Biochemist: The target is the plasmid stabilization system protein ParE, from the Telluria group.

Target sequence: MRLLISRRAACDLDEIAGYIARHNLQRAASFVVELRQQCQALTRMPLAFRARSDVFPGLRICSYQRYLILYRAEGGAVHVLRIAHSARDLRALLQ

Starting minibinder sequence: QQIVIRAEDFERRLGELREEFSESVREKLRAIFREAVEKARKLGLPDFELRLGKDEGNLYVGIEFSSPDDPDNSISVPRRISLR

Structural biologist: Nothing here comes from an assay; the structures and all effects on binding are a model's predictions.

Biochemist: The first trial changes the binder's Arg80 to Glu, in strand 4. What happens?

Structural biologist: The replacement is predicted to be harmful. Arg80 hydrogen-bonds to the backbone of target Arg44 and rests against target Met45, while the variant has no reliable binding pose to show what Glu does instead. The starting design remains the current lead.

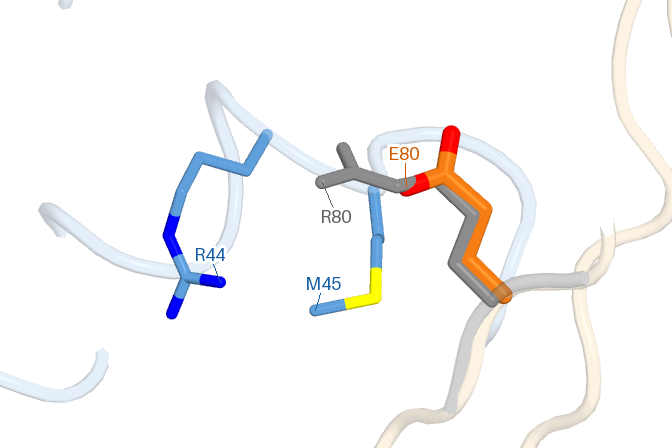
Binder Arg80 to Glu, with the old side chain in gray, the new one in orange, and target Arg44 and Met45 in blue. These views use one predicted model apiece and draw its polar contacts as dashes; the text goes by what most predictions agree on, which may be fewer bonds.

Biochemist: What about Asp55 to Glu, in the binder's strand 2?

Structural biologist: That variant is expected to be a weaker binder and is dropped. Asp55 only grazes target Leu47, and the new complex is uncertain, so the contacts don't explain the cost.

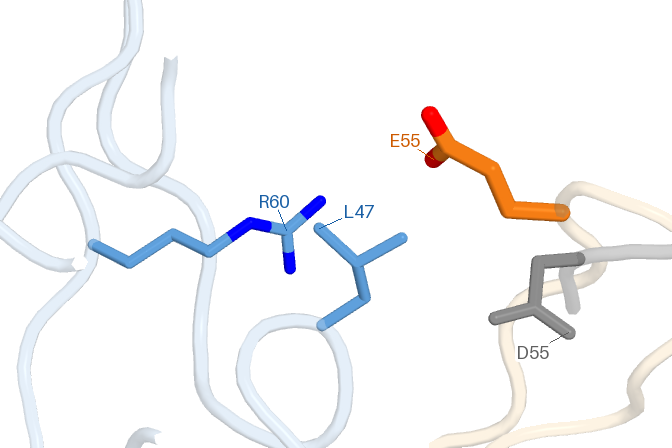
Binder Asp55 to Glu, with target Leu47 and Arg60.

Biochemist: And Gly53 to Glu in strand 2, together with Arg80 to Glu?

Structural biologist: The pair is predicted to be very helpful, and both enter the current lead. Gly53 hardly reaches target Leu47, whereas Glu53 forms a salt bridge with target Arg60. Glu80 still lies against target Met45 but lacks the hydrogen bond to Arg44. Elsewhere, binder Glu49 gains a salt bridge with target Arg50, and binder Gln2 and Ser76 settle against target Ala51 and Ser63, respectively. Since Glu80 alone is unfavorable, Glu53 probably drives the gain.

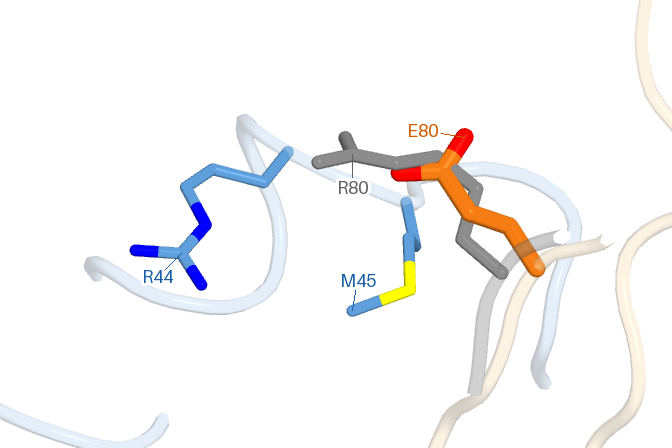
Binder Arg80 to Glu, with target Arg44 and Met45.

Biochemist: How does Asp72 to Thr fare, in a binder loop?

Structural biologist: It is predicted to be harmless, with no real gain, and isn't kept. Both residues hydrogen-bond to target Ser86 through their backbone, which may explain the tolerance. Thr72 adds packing against target His85, as binder Asn73 does against target Arg66.

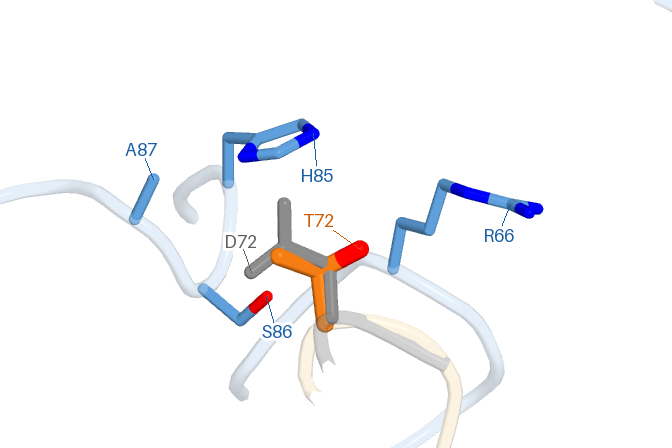
Binder Asp72 to Thr, with target Arg66, His85, Ser86 and Ala87.

Biochemist: Next is Glu49 to Trp, in the binder's strand 2.

Structural biologist: A much weaker binder is expected, so Glu49 stays. Trp cannot reproduce its salt bridge with target Arg50, and the variant cannot be placed with confidence. Either the lost charge or the bulky ring could be responsible.

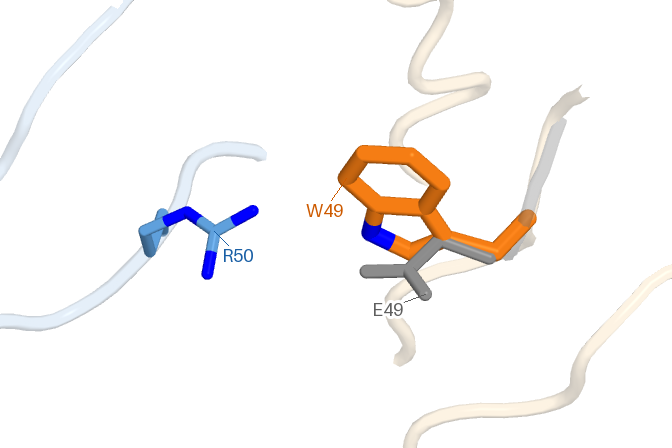
Binder Glu49 to Trp, laid onto the earlier design's pose, with target Arg50.

Biochemist: What does Glu64 to Lys do, in the binder's strand 3?

Structural biologist: It is predicted to be very harmful and is discarded. Glu64 lies against target Arg50 and forms a salt bridge with it, while Lys64 merely brushes target Ser63. The binder also loses Glu49's salt bridge to target Arg50, Asp72's backbone hydrogen bond to target Ser86, and Ser76's packing against target Ser63. Reversing the charge beside an arginine plausibly unsettles the wider interface.

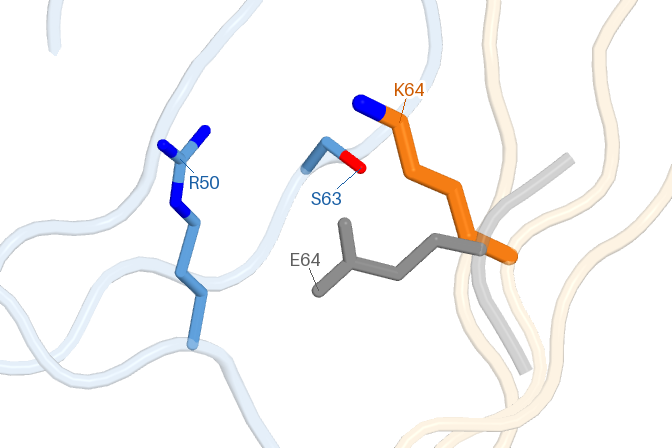
Binder Glu64 to Lys, with target Arg50 and Ser63.

Biochemist: Suppose the binder takes Glu64 to Asp, plus Arg79 to Lys in strand 4?

Structural biologist: This design is expected to be a weaker binder, and neither replacement is kept. Asp64 preserves the salt bridge with target Arg50 but not the packing, and binder Gln2 stops packing against target Arg50 and Ala51. Position 79 stays peripheral, skimming target Met45 and now Ala48. The shorter acid may fit less well, but the trial doesn't separate the two changes.

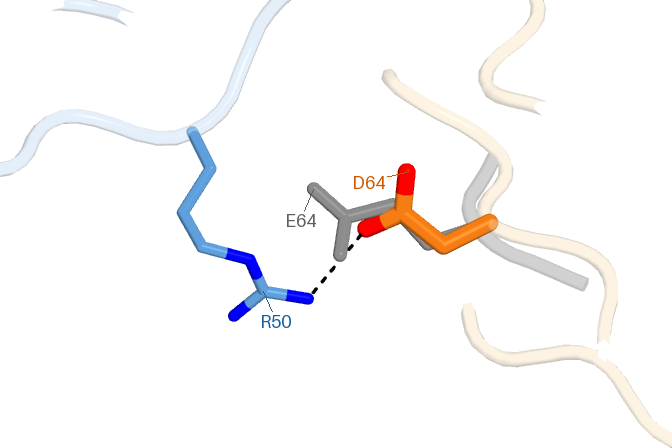
Binder Glu64 to Asp, with target Arg50.

Biochemist: And the binder's Arg79 to Glu, by itself?

Structural biologist: That is predicted to be very harmful, so Arg79 remains. Either residue makes only glancing contact with target Met45. Binder Asp55 gains packing against target Leu47, and binder Gln2 loses it against target Arg50. These small shifts don't explain so large an effect.

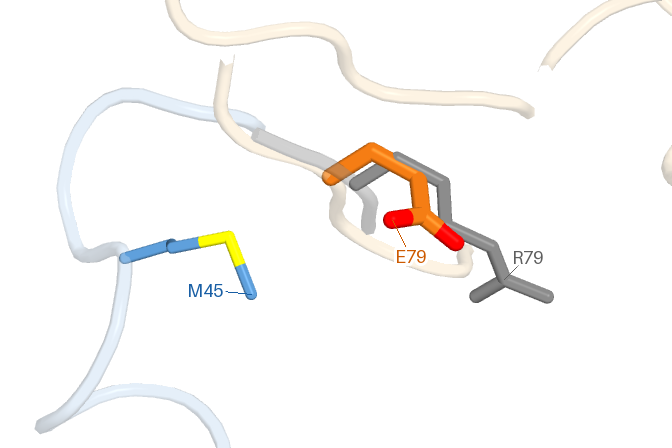
Binder Arg79 to Glu, with target Met45.

Biochemist: What comes of Tyr60 to Asp, in the binder's strand 3?

Structural biologist: The variant is expected to be a much weaker binder and is set aside. Tyr60 covers target Met45, Leu47 and Ala48, and with Asp no dependable pose emerges. A charged side chain is probably a poor substitute for an aromatic ring on this nonpolar patch.

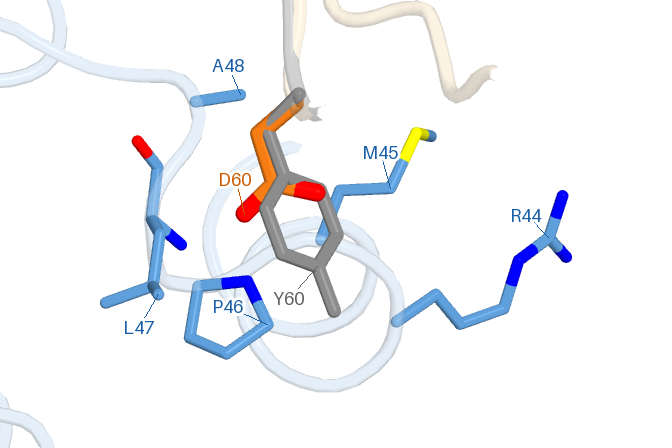
Binder Tyr60 to Asp, laid onto the earlier design's pose, with target Arg44, Met45, Pro46, Leu47 and Ala48.

Biochemist: How about Glu80 to Met, back in strand 4?

Structural biologist: The predicted effect is neutral, and the current lead keeps Glu80. Both side chains lean on target Met45, and binder Asp55 picks up packing against target Leu47. Apparently position 80 doesn't need its negative charge.

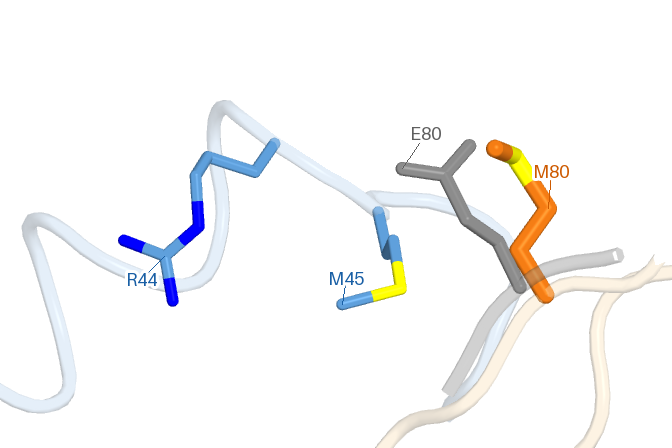
Binder Glu80 to Met, with target Arg44 and Met45.

Biochemist: The next trial is Ser74 to Lys, in a binder loop.

Structural biologist: It is predicted to be harmless, though it isn't adopted. Lys74 gives up serine's hydrogen bond to target Ser63 and brings a positive charge near target Arg50. However, the backbone hydrogen bond with target Gln65 survives, and binder Glu64 now hydrogen-bonds to target Ser63, which may compensate.

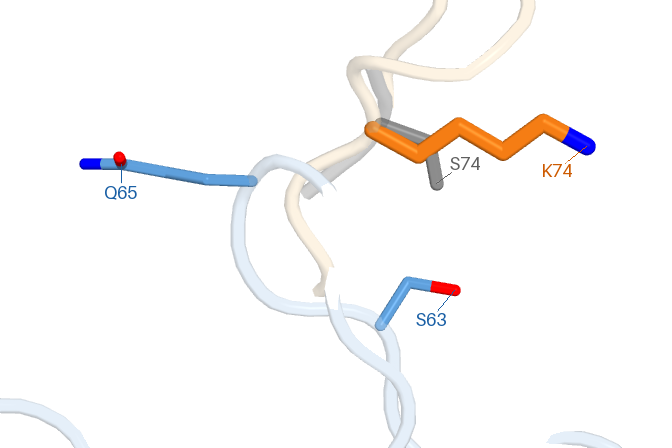
Binder Ser74 to Lys, with target Ser63 and Gln65.

Biochemist: What about Lys39 to Leu, in the binder's helix 2?

Structural biologist: A stronger binder is expected, and Leu39 joins the current lead. Neither residue has a persistent contact with the target, and binder Glu49 and Glu64 both lose their salt bridges to target Arg50, so the contacts don't explain the gain. Leucine might support the binder's own fold, but that is a guess.

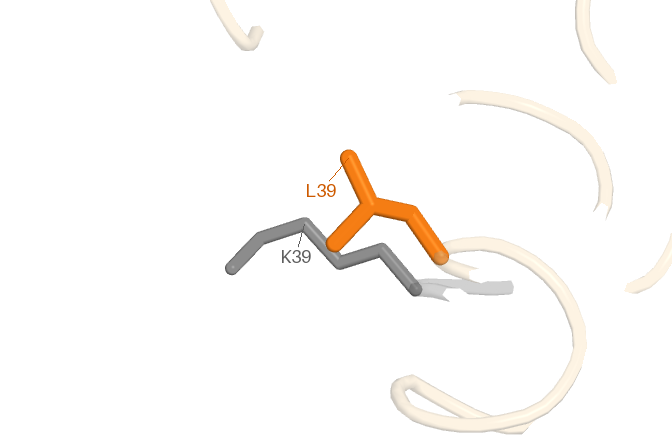
Binder Lys39 to Leu, with no target residue close enough to be drawn.

Biochemist: And Pro78 to Leu, in the binder's strand 4?

Structural biologist: The replacement is predicted to be very harmful, so Pro78 stays. Its compact ring nestles against target Met45 and Phe49, whereas the Leu variant has no convincing placement. Leucine is also nonpolar, which suggests that proline's shape or backbone constraint matters.

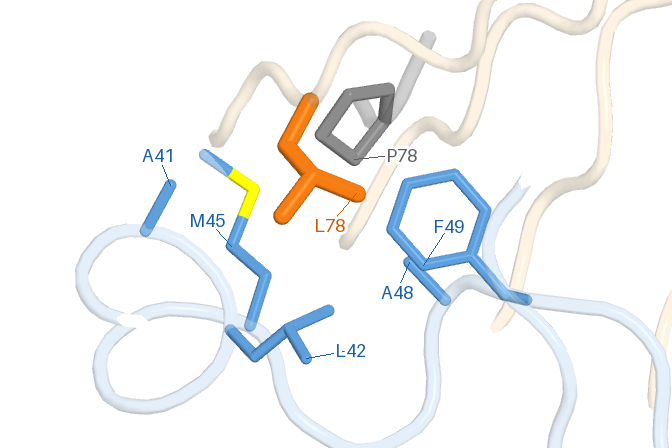
Binder Pro78 to Leu, with target Ala41, Leu42, Met45, Ala48 and Phe49.

Biochemist: What if the binder combines Glu53 to Leu with Asp72 to Asn?

Structural biologist: Together they are expected to give a much weaker binder, and both are dropped. In the current lead, Glu53 pairs with target Arg60, while Asp72 rests against target His85 and hydrogen-bonds through its backbone to Ser86. The variant's pose is unresolved. Losing the salt bridge is the likelier cause, since position 72 tolerates Thr, but Asn could contribute.

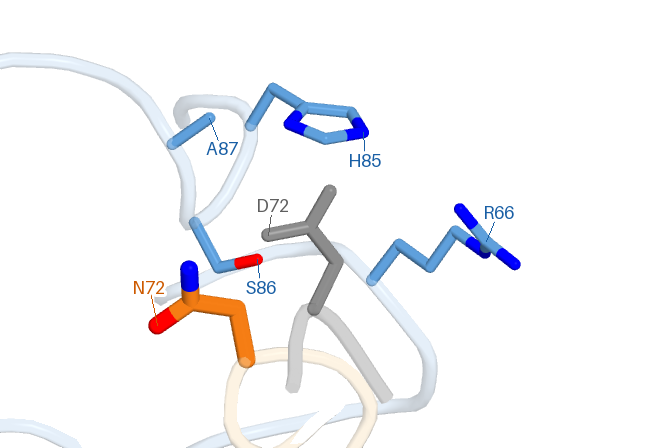
Binder Asp72 to Asn, with target Arg66, His85, Ser86 and Ala87.

Biochemist: How does the binder's Tyr60 to Lys turn out?

Structural biologist: It is predicted to be very harmful and isn't kept. The ring that covers target Met45, Leu47 and Ala48 is gone, and no trustworthy pose remains. With both Asp and Lys faring badly, lost nonpolar packing is a better explanation than the sign of the charge.

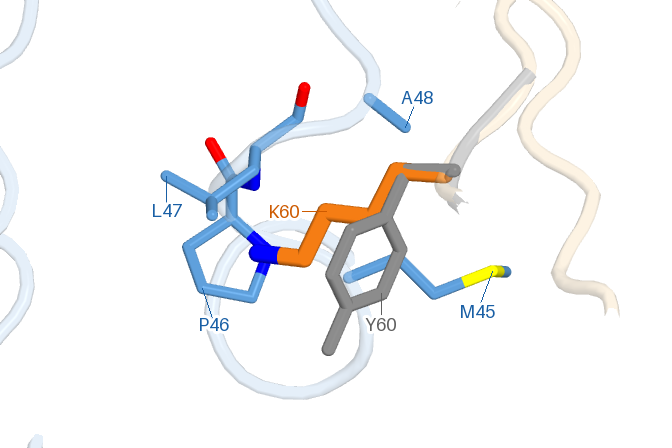
Binder Tyr60 to Lys, laid onto the earlier design's pose, with target Met45, Pro46, Leu47 and Ala48.

Biochemist: Now take Val61 to Leu in strand 3, with Asn73 to Gln in a binder loop.

Structural biologist: A much weaker binder is expected, leaving the current lead unchanged. Val61 scarcely meets target Ala48, and Asn73 sits against target Gln65. Both replacements add bulk, but the modelled complex is too uncertain to show their contacts, and neither can be singled out.

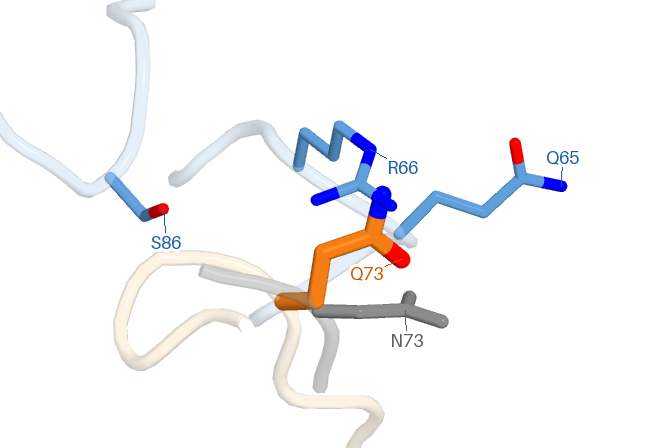
Binder Asn73 to Gln, laid onto the earlier design's pose, with target Gln65, Arg66 and Ser86.

Biochemist: What does Ile75 to Ala do, in the binder's strand 4?

Structural biologist: It is predicted to be helpful and becomes part of the current lead. Ile75 presses against target Gln65, whereas Ala75 only grazes target Ser63. The backbone hydrogen bond between binder Gly62 and target Ala48 also disappears. Lost contacts don't explain a gain, though a smaller side chain might sit more easily beside this polar stretch.

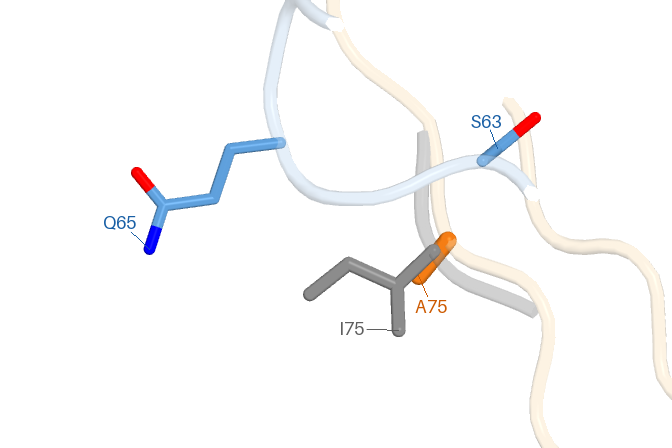
Binder Ile75 to Ala, with target Ser63 and Gln65.

Biochemist: And Asn73 to Glu, in the neighboring binder loop?

Structural biologist: Predicted binding is essentially unchanged, so Asn73 stays. It lightly touches target Gln65 and Arg66, while Glu73 packs against the former and forms a salt bridge with the latter. Binder Asp55 also gains packing against target Leu47, and binder Arg51's charge is no longer close to target Arg50. Attractive new contacts need not improve a design.

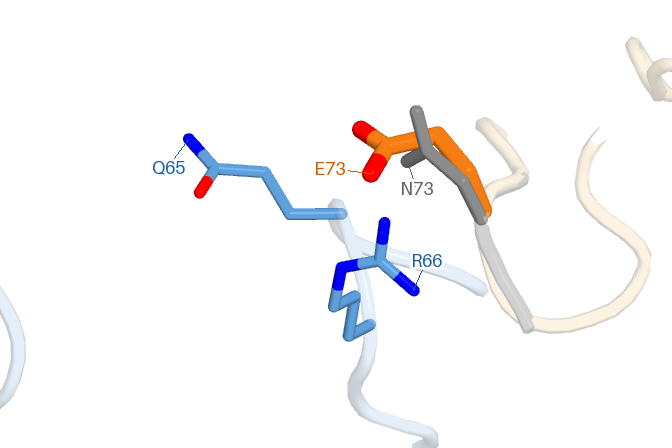
Binder Asn73 to Glu, with target Gln65 and Arg66.

Biochemist: What about Arg51 to Tyr, in the binder's strand 2?

Structural biologist: This variant is expected to be a stronger binder and becomes the current lead. Arg51 lies against target Arg50, putting two positive charges close together. Tyr51 keeps the packing without the charge, which probably relieves repulsion. Binder Asp55 and Glu64 also gain packing against target Leu47 and Arg50, respectively.

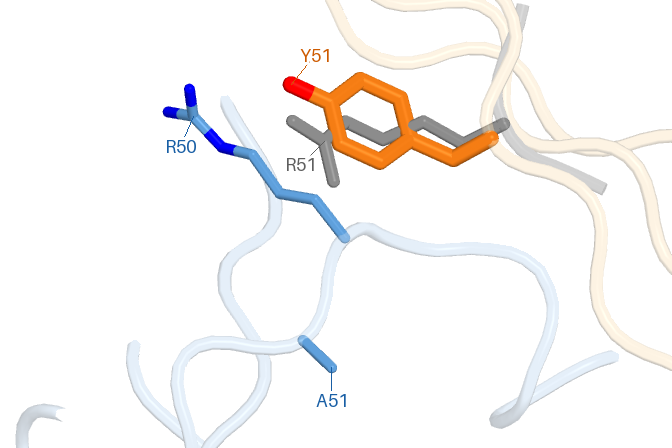
Binder Arg51 to Tyr, with target Arg50 and Ala51.

Biochemist: Which design is best overall?

Structural biologist: The one carrying Lys39 to Leu, Arg51 to Tyr, Gly53 to Glu, Ile75 to Ala and Arg80 to Glu. It is expected to be a much stronger binder than the starting design, and its interface is modelled with confidence.

Final sequence: QQIVIRAEDFERRLGELREEFSESVREKLRAIFREAVELARKLGLPDFELYLEKDEGNLYVGIEFSSPDDPDNSASVPREISLR

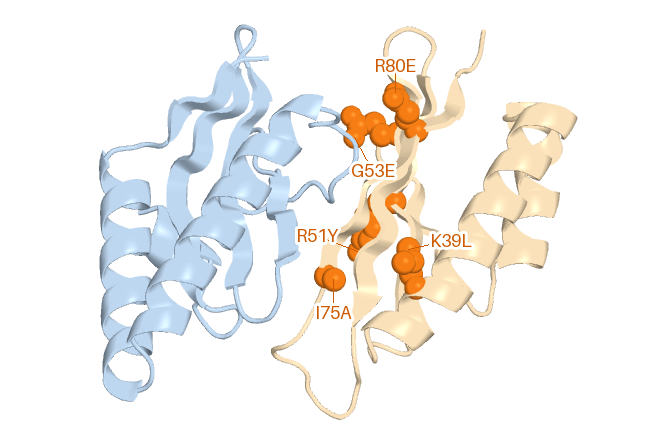
The whole final complex, with the target in pale blue, the binder in pale orange, and side chains that differ from the start as orange spheres.

Biochemist: So what does this target want from a binder?

Structural biologist: The predictions favor covering the target's nonpolar Met45, Leu47, Ala48 and Phe49 with an aromatic ring at binder position 60 and proline at 78. They favor an acid at binder position 53 facing target Arg60, and uncharged Tyr51 with Glu64 packed against target Arg50.

Binder Ser74 and Ser76 pair backbone to backbone with target Gln65 and Ser63, binder Gln2 hydrogen-bonds to the backbone of target Phe49 and Ala51, and binder Asp70 forms a salt bridge with target Arg66. Of these, only position 74 is varied. It tolerates some change, as do binder positions 72 and 80 once Glu53 is present. Small Ala75 and distant Leu39 are favored for less clear reasons.

On the binder, the predictions argue against a charge at 60, Lys at 64, Leu at 78 and Trp at 49. They also disfavor Glu at 55 or 79, so a position with little target contact is not necessarily free to change.